# A nanobody against a Burkholderiaceae thioesterase domain

A tryptophan on a helix marks one end of this site on a thioesterase domain-containing protein from Burkholderiaceae. Beside it runs a β-strand with backbone free for pairing, and beyond that lies a helix carrying both acidic and basic side chains.

Target sequence: MLINHTPWFVLHRPRPRATHRLFCFPYAGGGSLLYRSWAFDLPDWLEVVAIEPPGRQTRFAEAALTSLDTMCTALATAAAGLLDKPFGTFGYSLGSVVSIEWTRELARRGLPPPSHAFSAAHRAPHVAPSGPPAHRLSDPELIEWLKAMGGTPAALLSEPEWLGHFLTSLRADLALADGYRVDTPFVLPCGLTVFGGLRDPHVASDALAEWARYSGGPFALHRFDGGHFFLQVWEQEIRNRVVAALTDPT

Starting nanobody: QWQLVESGGGLVQAGGSLRLSCTASGFTSGIRFSGWYRQTAGNEREWVAFIFSDGRTDYADSVKGRFTISRDNAKNTVYLQMNSLKPEDTAVYYCATLVTRRGPIITDLEYWGQGTPVTVSS

A model of the two together, with the target as the first chain:
Amino acid sequence: MLINHTPWFVLHRPRPRATHRLFCFPYAGGGSLLYRSWAFDLPDWLEVVAIEPPGRQTRFAEAALTSLDTMCTALATAAAGLLDKPFGTFGYSLGSVVSIEWTRELARRGLPPPSHAFSAAHRAPHVAPSGPPAHRLSDPELIEWLKAMGGTPAALLSEPEWLGHFLTSLRADLALADGYRVDTPFVLPCGLTVFGGLRDPHVASDALAEWARYSGGPFALHRFDGGHFFLQVWEQEIRNRVVAALTDPT
Amino acid sequence: QWQLVESGGGLVQAGGSLRLSCTASGFTSGIRFSGWYRQTAGNEREWVAFIFSDGRTDYADSVKGRFTISRDNAKNTVYLQMNSLKPEDTAVYYCATLVTRRGPIITDLEYWGQGTPVTVSS
């Protein structure tokens, strides 16, 4: 049986003959749809497994989680049957925190590690977070934060019922990483590729470069002309680098 | 092409000292930081010491007070002075350097040396 019936993982395009999987973790407030195009645009040997957190889309009736430990524990349990192939992890912004801590939870359980990790738009875990916690922003401030993210259609931001539910889920996700900081860098069981925007006001260049201390294999950092939401502008270049890292592990 | 050449490893008695060197060639500029990792057979690599372009240093708890990292920018060389060596310091030591390549997409790549074995006997 190759298919898991769990709400945590969405396969927009199942690829039974794929040799690798890529587990894709959304930014705060996002879900599996962020990675739908990746499931179709990545090569047929790479099956995209998109994470769907509680409190949105198919899981809208579930309460959103506010505990990183709870989320990583649930993800590790739900991954049964999906770690039978080599896999990578891709985390964007908050998704970087979840994916890296999920990797550590897999190690604690003696489960297979990823062959390569990808982190986008997030400081290295030992670097102090900048600015006040985003989950404490007012609704108008949070809406402006969403507009700067660029991932939410403007028409949906004008829908009162959707916006109310979305802001609730967004705050819960932002709270997951509240106070997240490690004291001392740790070394991942694999190589690491990091992506950043040159004009990202929330993540400094040095905070991205500090990720090199976490790589257990090849390391690269790629910085693109863009802000925090550079992914959408540079998606093909980022996908090319994901593919390259998973096909050339040396 | 960018290359890192490590030297200075070998066999030493417990309590002794070694100085590891890592010389970068093919580089003209762009070094963000350099550092040392070590690895024993069957284990994951662990970081040991790092030196940044602004001169800041950081050390793993297991080596603080015994190891010193330093840099000679004129020679593009990073040194790891290892004092008061213990049998548990036995490992292959790898130099790593993060180098910026400018272009439309700015890329930082981490280059690794081949490793230099260090054996500390009791």

All structures and binding changes here come from computer prediction, with nothing measured at the bench. Numbering is sequential along each chain rather than by an antibody scheme; residues named up to 122 are the binder's, and higher numbers are the target's.

Initially, the binder's CDR3 pairs with that strand, I106, D108 and E110 making backbone hydrogen bonds to target R223, L221 and F219. CDR1 and CDR2 meet the helix from S205 to R213. Each mutant is made from the current lead, beginning with this design, and compared with it.

## I105H+T107D+L109K

Binder I105 rests against target F224, W234 and E237, T107 hydrogen-bonds to H222, and L109 touches A220. The predicted effect is negative. D107 gains a salt bridge to R241, but H105 loses E237 and K109 only grazes the strand, so lost packing may outweigh the new charge pair.

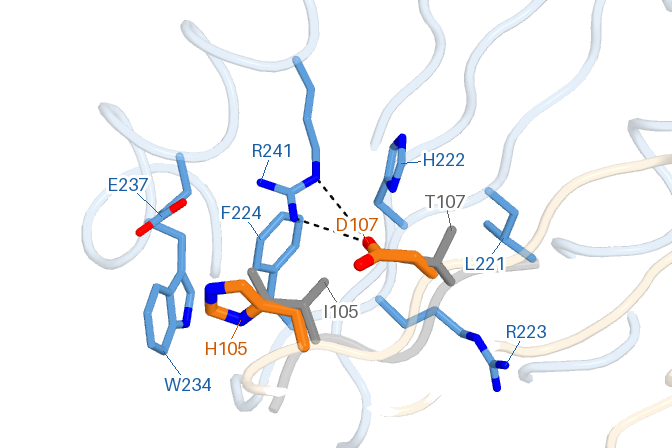
I105H and T107D near target H222, F224, W234 and R241, with old side chains gray, new ones orange and target residues blue. Only one of the repeated predictions is pictured each time, with dashes for its possible hydrogen bonds; a bond that most other predictions lack is treated as absent in the text.

## F33W+R56F+E110P

In the lead, F33 covers target A209 and A212, R56 brushes E210, and E110 pairs with F219. Here the predicted effect is strongly negative, and the mutant cannot be placed reliably. Proline lacks the amide hydrogen used in strand pairing, making it a suspect, although either bulky aromatic could contribute.

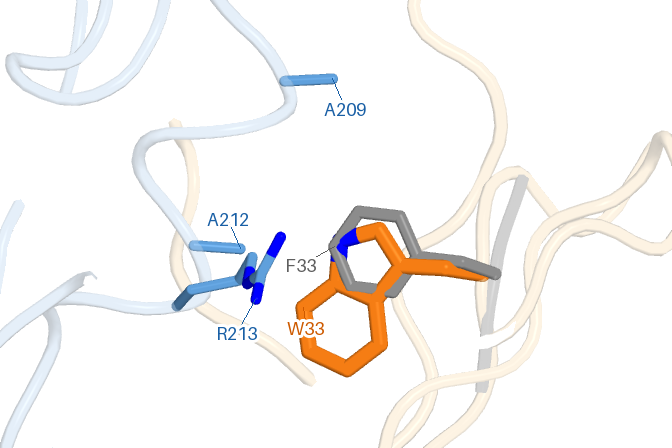
F33W laid onto the earlier pose, beside target A209, A212 and R213.

## T107D

Now only T107, which packs against and hydrogen-bonds to target H222, is replaced. The predicted effect is strongly negative. No dependable pose emerges, so contacts cannot explain why aspartate fares worse alone than in the first mutant.

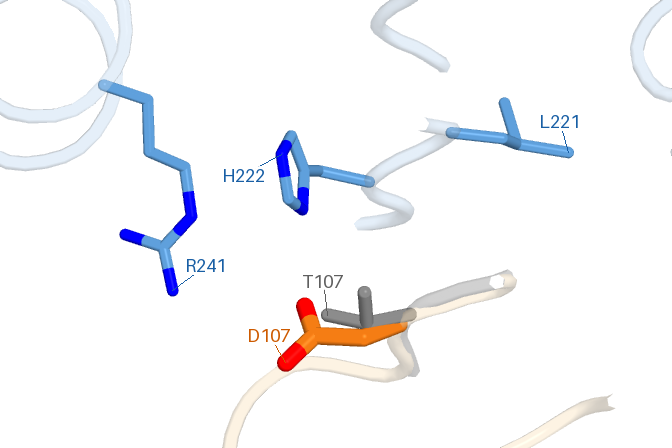
T107D with target L221, H222 and R241.

## I106S

Besides pairing through its backbone, binder I106 leans on target L198 and R223. Serine has a negative predicted effect. It keeps the pairing and adds a hydrogen bond to R223, while binder R56 gains a salt bridge to E210. The L198 contact disappears, however, suggesting that these polar gains do not replace hydrophobic packing.

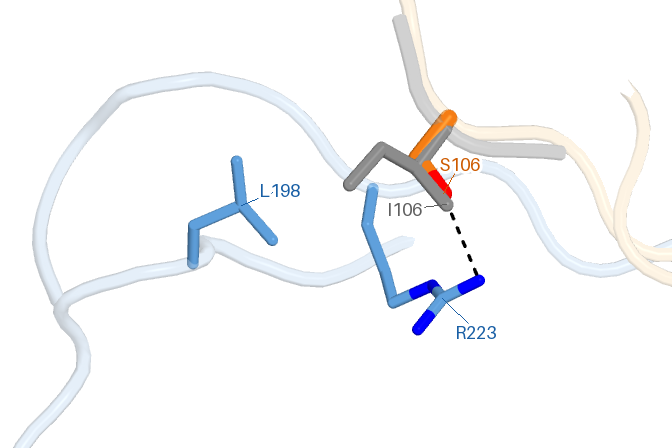
I106S beside target L198 and R223.

## E110M

Binder E110 lies against target F219 and bonds to its backbone. The predicted effect is strongly positive, and this mutant becomes the current lead. M110 preserves both interactions and reaches A212; binder W112 gains a hydrogen bond to the G217 backbone, while L98 leaves A209. Methionine probably suits this nonpolar patch because it extends the packing without the cost of stripping water from a carboxylate.

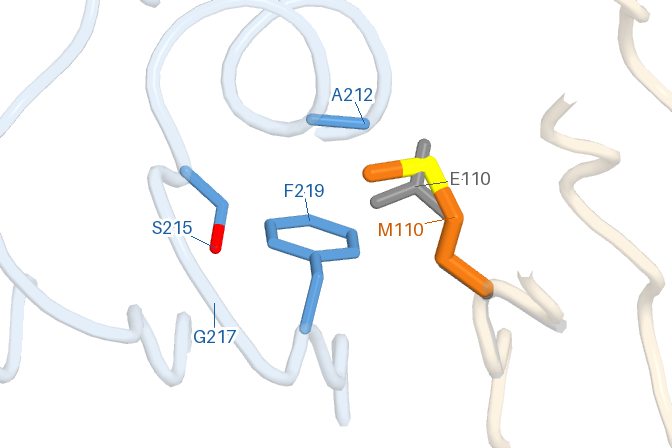
E110M among target A212, S215, G217 and F219.

## F52Y+I105K+I106W

Binder F52 contacts target E210, I105 now touches H222, F224, W234 and E237, and I106 meets L198 and R223. Together the substitutions have a strongly negative predicted effect. Without a trustworthy pose, one can only suspect the charge at 105 or the bulk at 106.

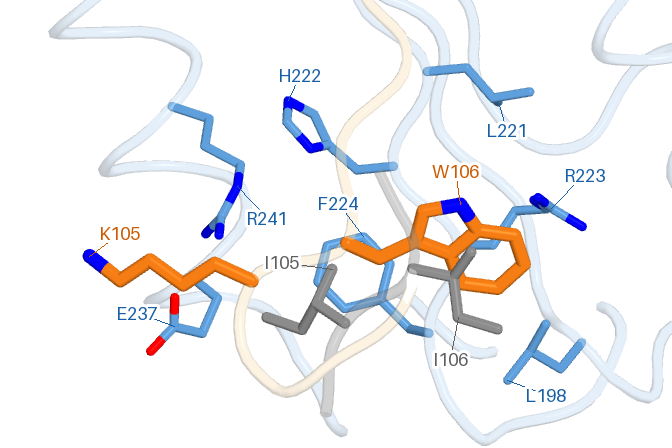
I106W and I105K laid onto the earlier pose, near target L198, R223, F224 and E237.

## R32D+I105G+M110L

Binder R32 hydrogen-bonds to target S205 and forms a salt bridge with D206, I105 occupies the aromatic patch, and M110 spans A212 and F219. The predicted effect is strongly negative. D32 makes no lasting contact, G105 hardly reaches the surface, and both L110 and L98 lose A212. Any of these losses could matter.

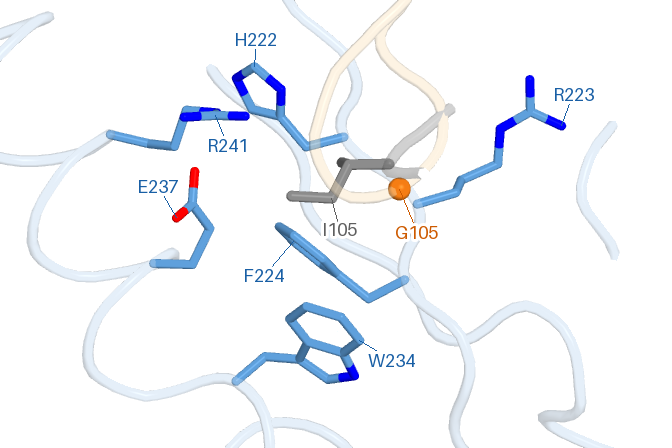
I105G facing target H222, F224, W234 and E237.

## R32N+I106M+D108K

Binder R32 and D108 form salt bridges with target D206 and R223 respectively, and I106 sits against L198 and R223. The predicted effect is sharply negative, with no reliable placement. Removing both charge pairs and putting lysine near R223 is a plausible cause.

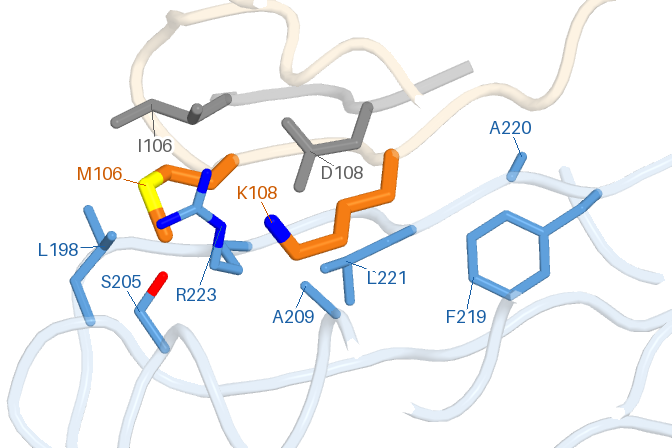
I106M and D108K laid onto the earlier pose, near target L198, L221 and R223.

## L98I+D108N+L109F

In the lead, L98 touches target A212 and F219, D108 engages L221 and R223, and L109 covers A220. This combination has a strongly negative predicted effect. Its pose is uncertain; asparagine cannot form the salt bridge, but its share of the damage is not isolated.

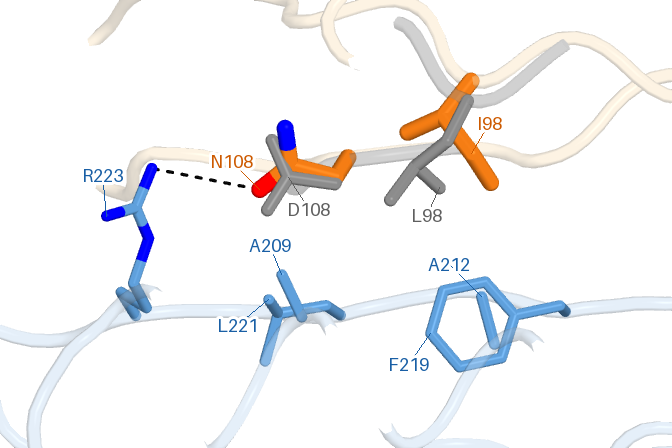
D108N and L98I with target A212, F219, L221 and R223.

## F52Y+P104K+I106V

Binder F52 rests on target E210, P104 has no persistent partner, and I106 contacts L198 and R223. The predicted effect is positive, so all three substitutions join E110M in the current lead. Y52 hydrogen-bonds to E210 and R213, K104 lies against W234, and V106 keeps isoleucine's contacts. Binder R32 also reaches A209, and Y37 bonds to the R213 backbone. The tyrosine hydroxyl and lysine's long aliphatic stem may both help, though neither is tested alone.

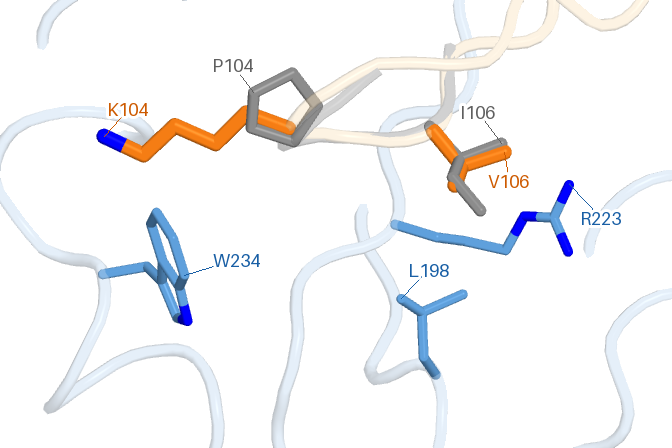
I106V and P104K beside target L198, R223 and W234.

## R32Q+V106Y+D108I

Binder R32 engages target S205, D206 and A209, V106 touches L198 and R223, and D108 pairs its charge with R223. The predicted effect is strongly negative. Backbone pairing survives, but both salt bridges and the L198 contact go, while binder I105 loses W234 and M110 loses A212. Strand pairing alone appears insufficient.

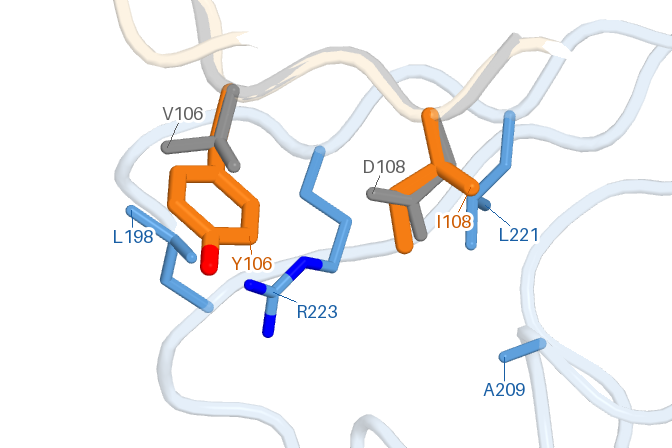
D108I and V106Y near target L198, L221 and R223.

## R32L+D58Q+L109W

Binder R32 and D58 make salt bridges to target D206 and R213 respectively, while L109 contacts A220. Replacing them has a strongly negative predicted effect. L32 merely skims A209, Q58 holds R213 by a hydrogen bond, and W109 adds H222. The extra packing seemingly cannot repay the charge pairs lost along the helix.

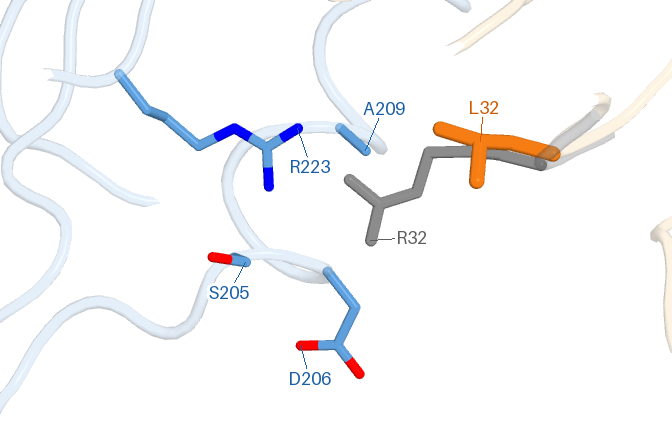
R32L with target S205, D206, A209 and R223.

## L98W

Binder L98 shares target A212 and F219 with M110. The predicted effect of tryptophan is strongly negative. W98 keeps both contacts, yet binder R32 loses S205, D206 and A209. The large ring probably disturbs how neighbouring CDR1 sits on the helix.

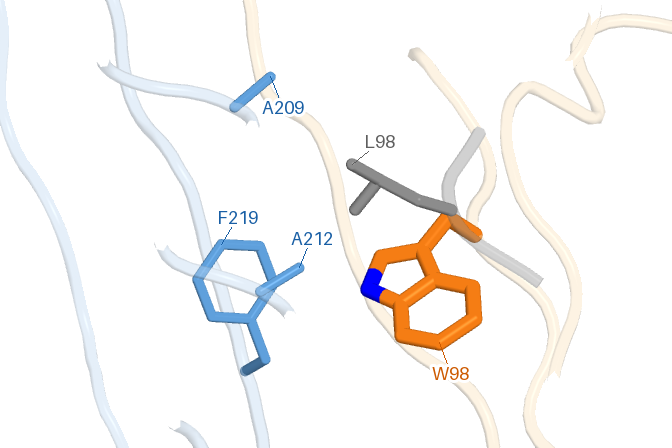
L98W against target A209, A212 and F219.

## D58N+I105F+T107L

In the lead, D58 forms its salt bridge with target R213, I105 touches H222, F224 and W234, and T107 bonds to H222. The predicted effect is negative. N58 retains a neutral hydrogen bond, F105 trades H222 for E237, and L107 touches H222 without bonding. Weakened polar interactions may be responsible.

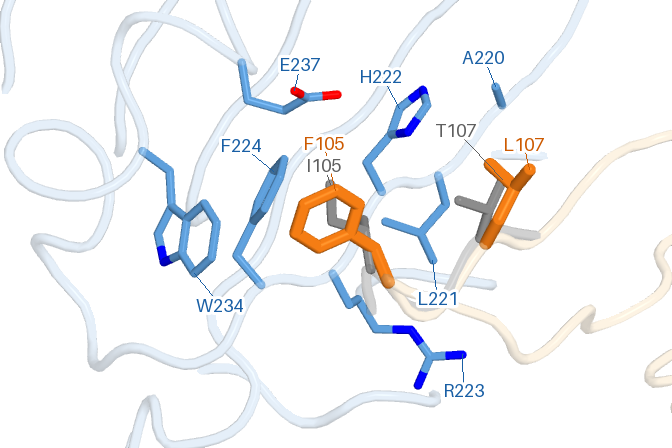
I105F and T107L near target H222, F224, W234 and E237.

## L98T

The binder leucine against target A212 and F219 now becomes a smaller, polar residue. This has a negative predicted effect. T98 keeps only F219, and binder R32 loses its bond to S205, although R56 gains a salt bridge to E210. Taken with L98W, this suggests that leucine's size both fills the patch and supports R32.

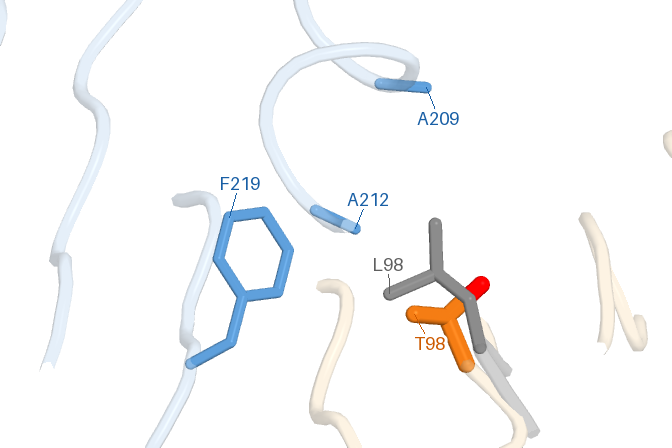
L98T beside target A209, A212 and F219.

## T107Y

Binder T107 offers target H222 both packing and a hydrogen bond. With tyrosine, the predicted effect is negative. Y107 makes only glancing contact with L221 and H222, though binder L98 regains A209. Its hydroxyl presumably sits too far out to stand in for threonine's.

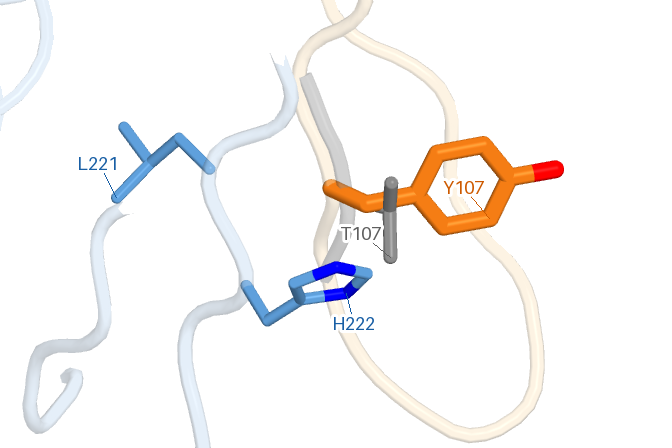
T107Y with target L221 and H222.

## R32L+D58Y+D108I

Binder R32, D58 and D108 form salt bridges with target D206, R213 and R223 respectively. The predicted effect is strongly negative. All those charge pairs vanish, L32 and Y58 scarcely meet the helix, and binder V106 loses its packing against L198 and R223. Uncharged bulk seems a poor match for these charged partners.

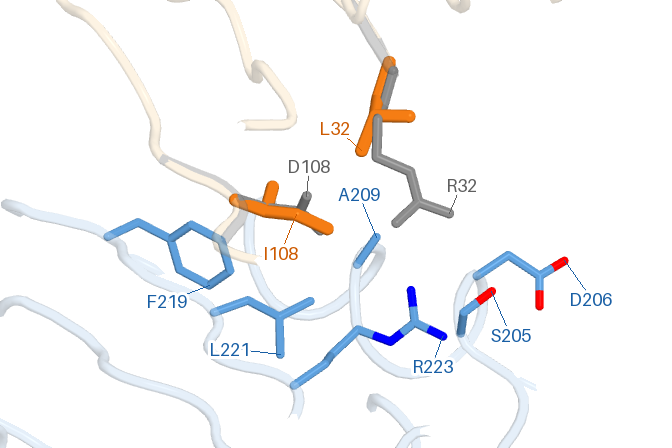
D108I and R32L near target S205, D206, L221 and R223.

## The design with F52Y+P104K+I106V+E110M

The best design overall carries these four substitutions. Their predicted effect relative to the start is strongly positive, and the interface is modelled with confidence.

Final sequence: QWQLVESGGGLVQAGGSLRLSCTASGFTSGIRFSGWYRQTAGNEREWVAFIYSDGRTDYADSVKGRFTISRDNAKNTVYLQMNSLKPEDTAVYYCATLVTRRGKIVTDLMYWGQGTPVTVSS

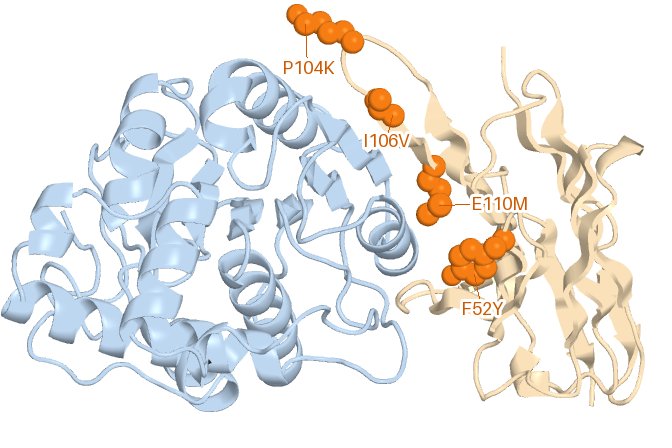
The whole final complex, with the target pale blue, the binder pale orange and the side chains of F52Y, P104K, I106V and E110M as orange spheres.

## What this target wants

The predictions favor a CDR3 that pairs with the target strand through binder positions 106, 108 and 110. The clearest gain is methionine at 110, over target A212 and F219, alongside leucine at 98. Valine or isoleucine suits 106 against L198, threonine suits 107 beside H222, and isoleucine at 105 covers F224 and W234. Tyrosine at 52 and lysine at 104 are favored as a set with V106.

Around this core, the predictions favor complementary charges: binder R32, D58 and D108 opposite target D206, R213 and R223, although these positions change only in combination with others. They argue against tryptophan or threonine at 98, serine at 106, and aspartate or tyrosine at 107. Less certainly, they also disfavor large aromatics at 106, proline at 110, and trading the salt bridges for hydrophobic bulk.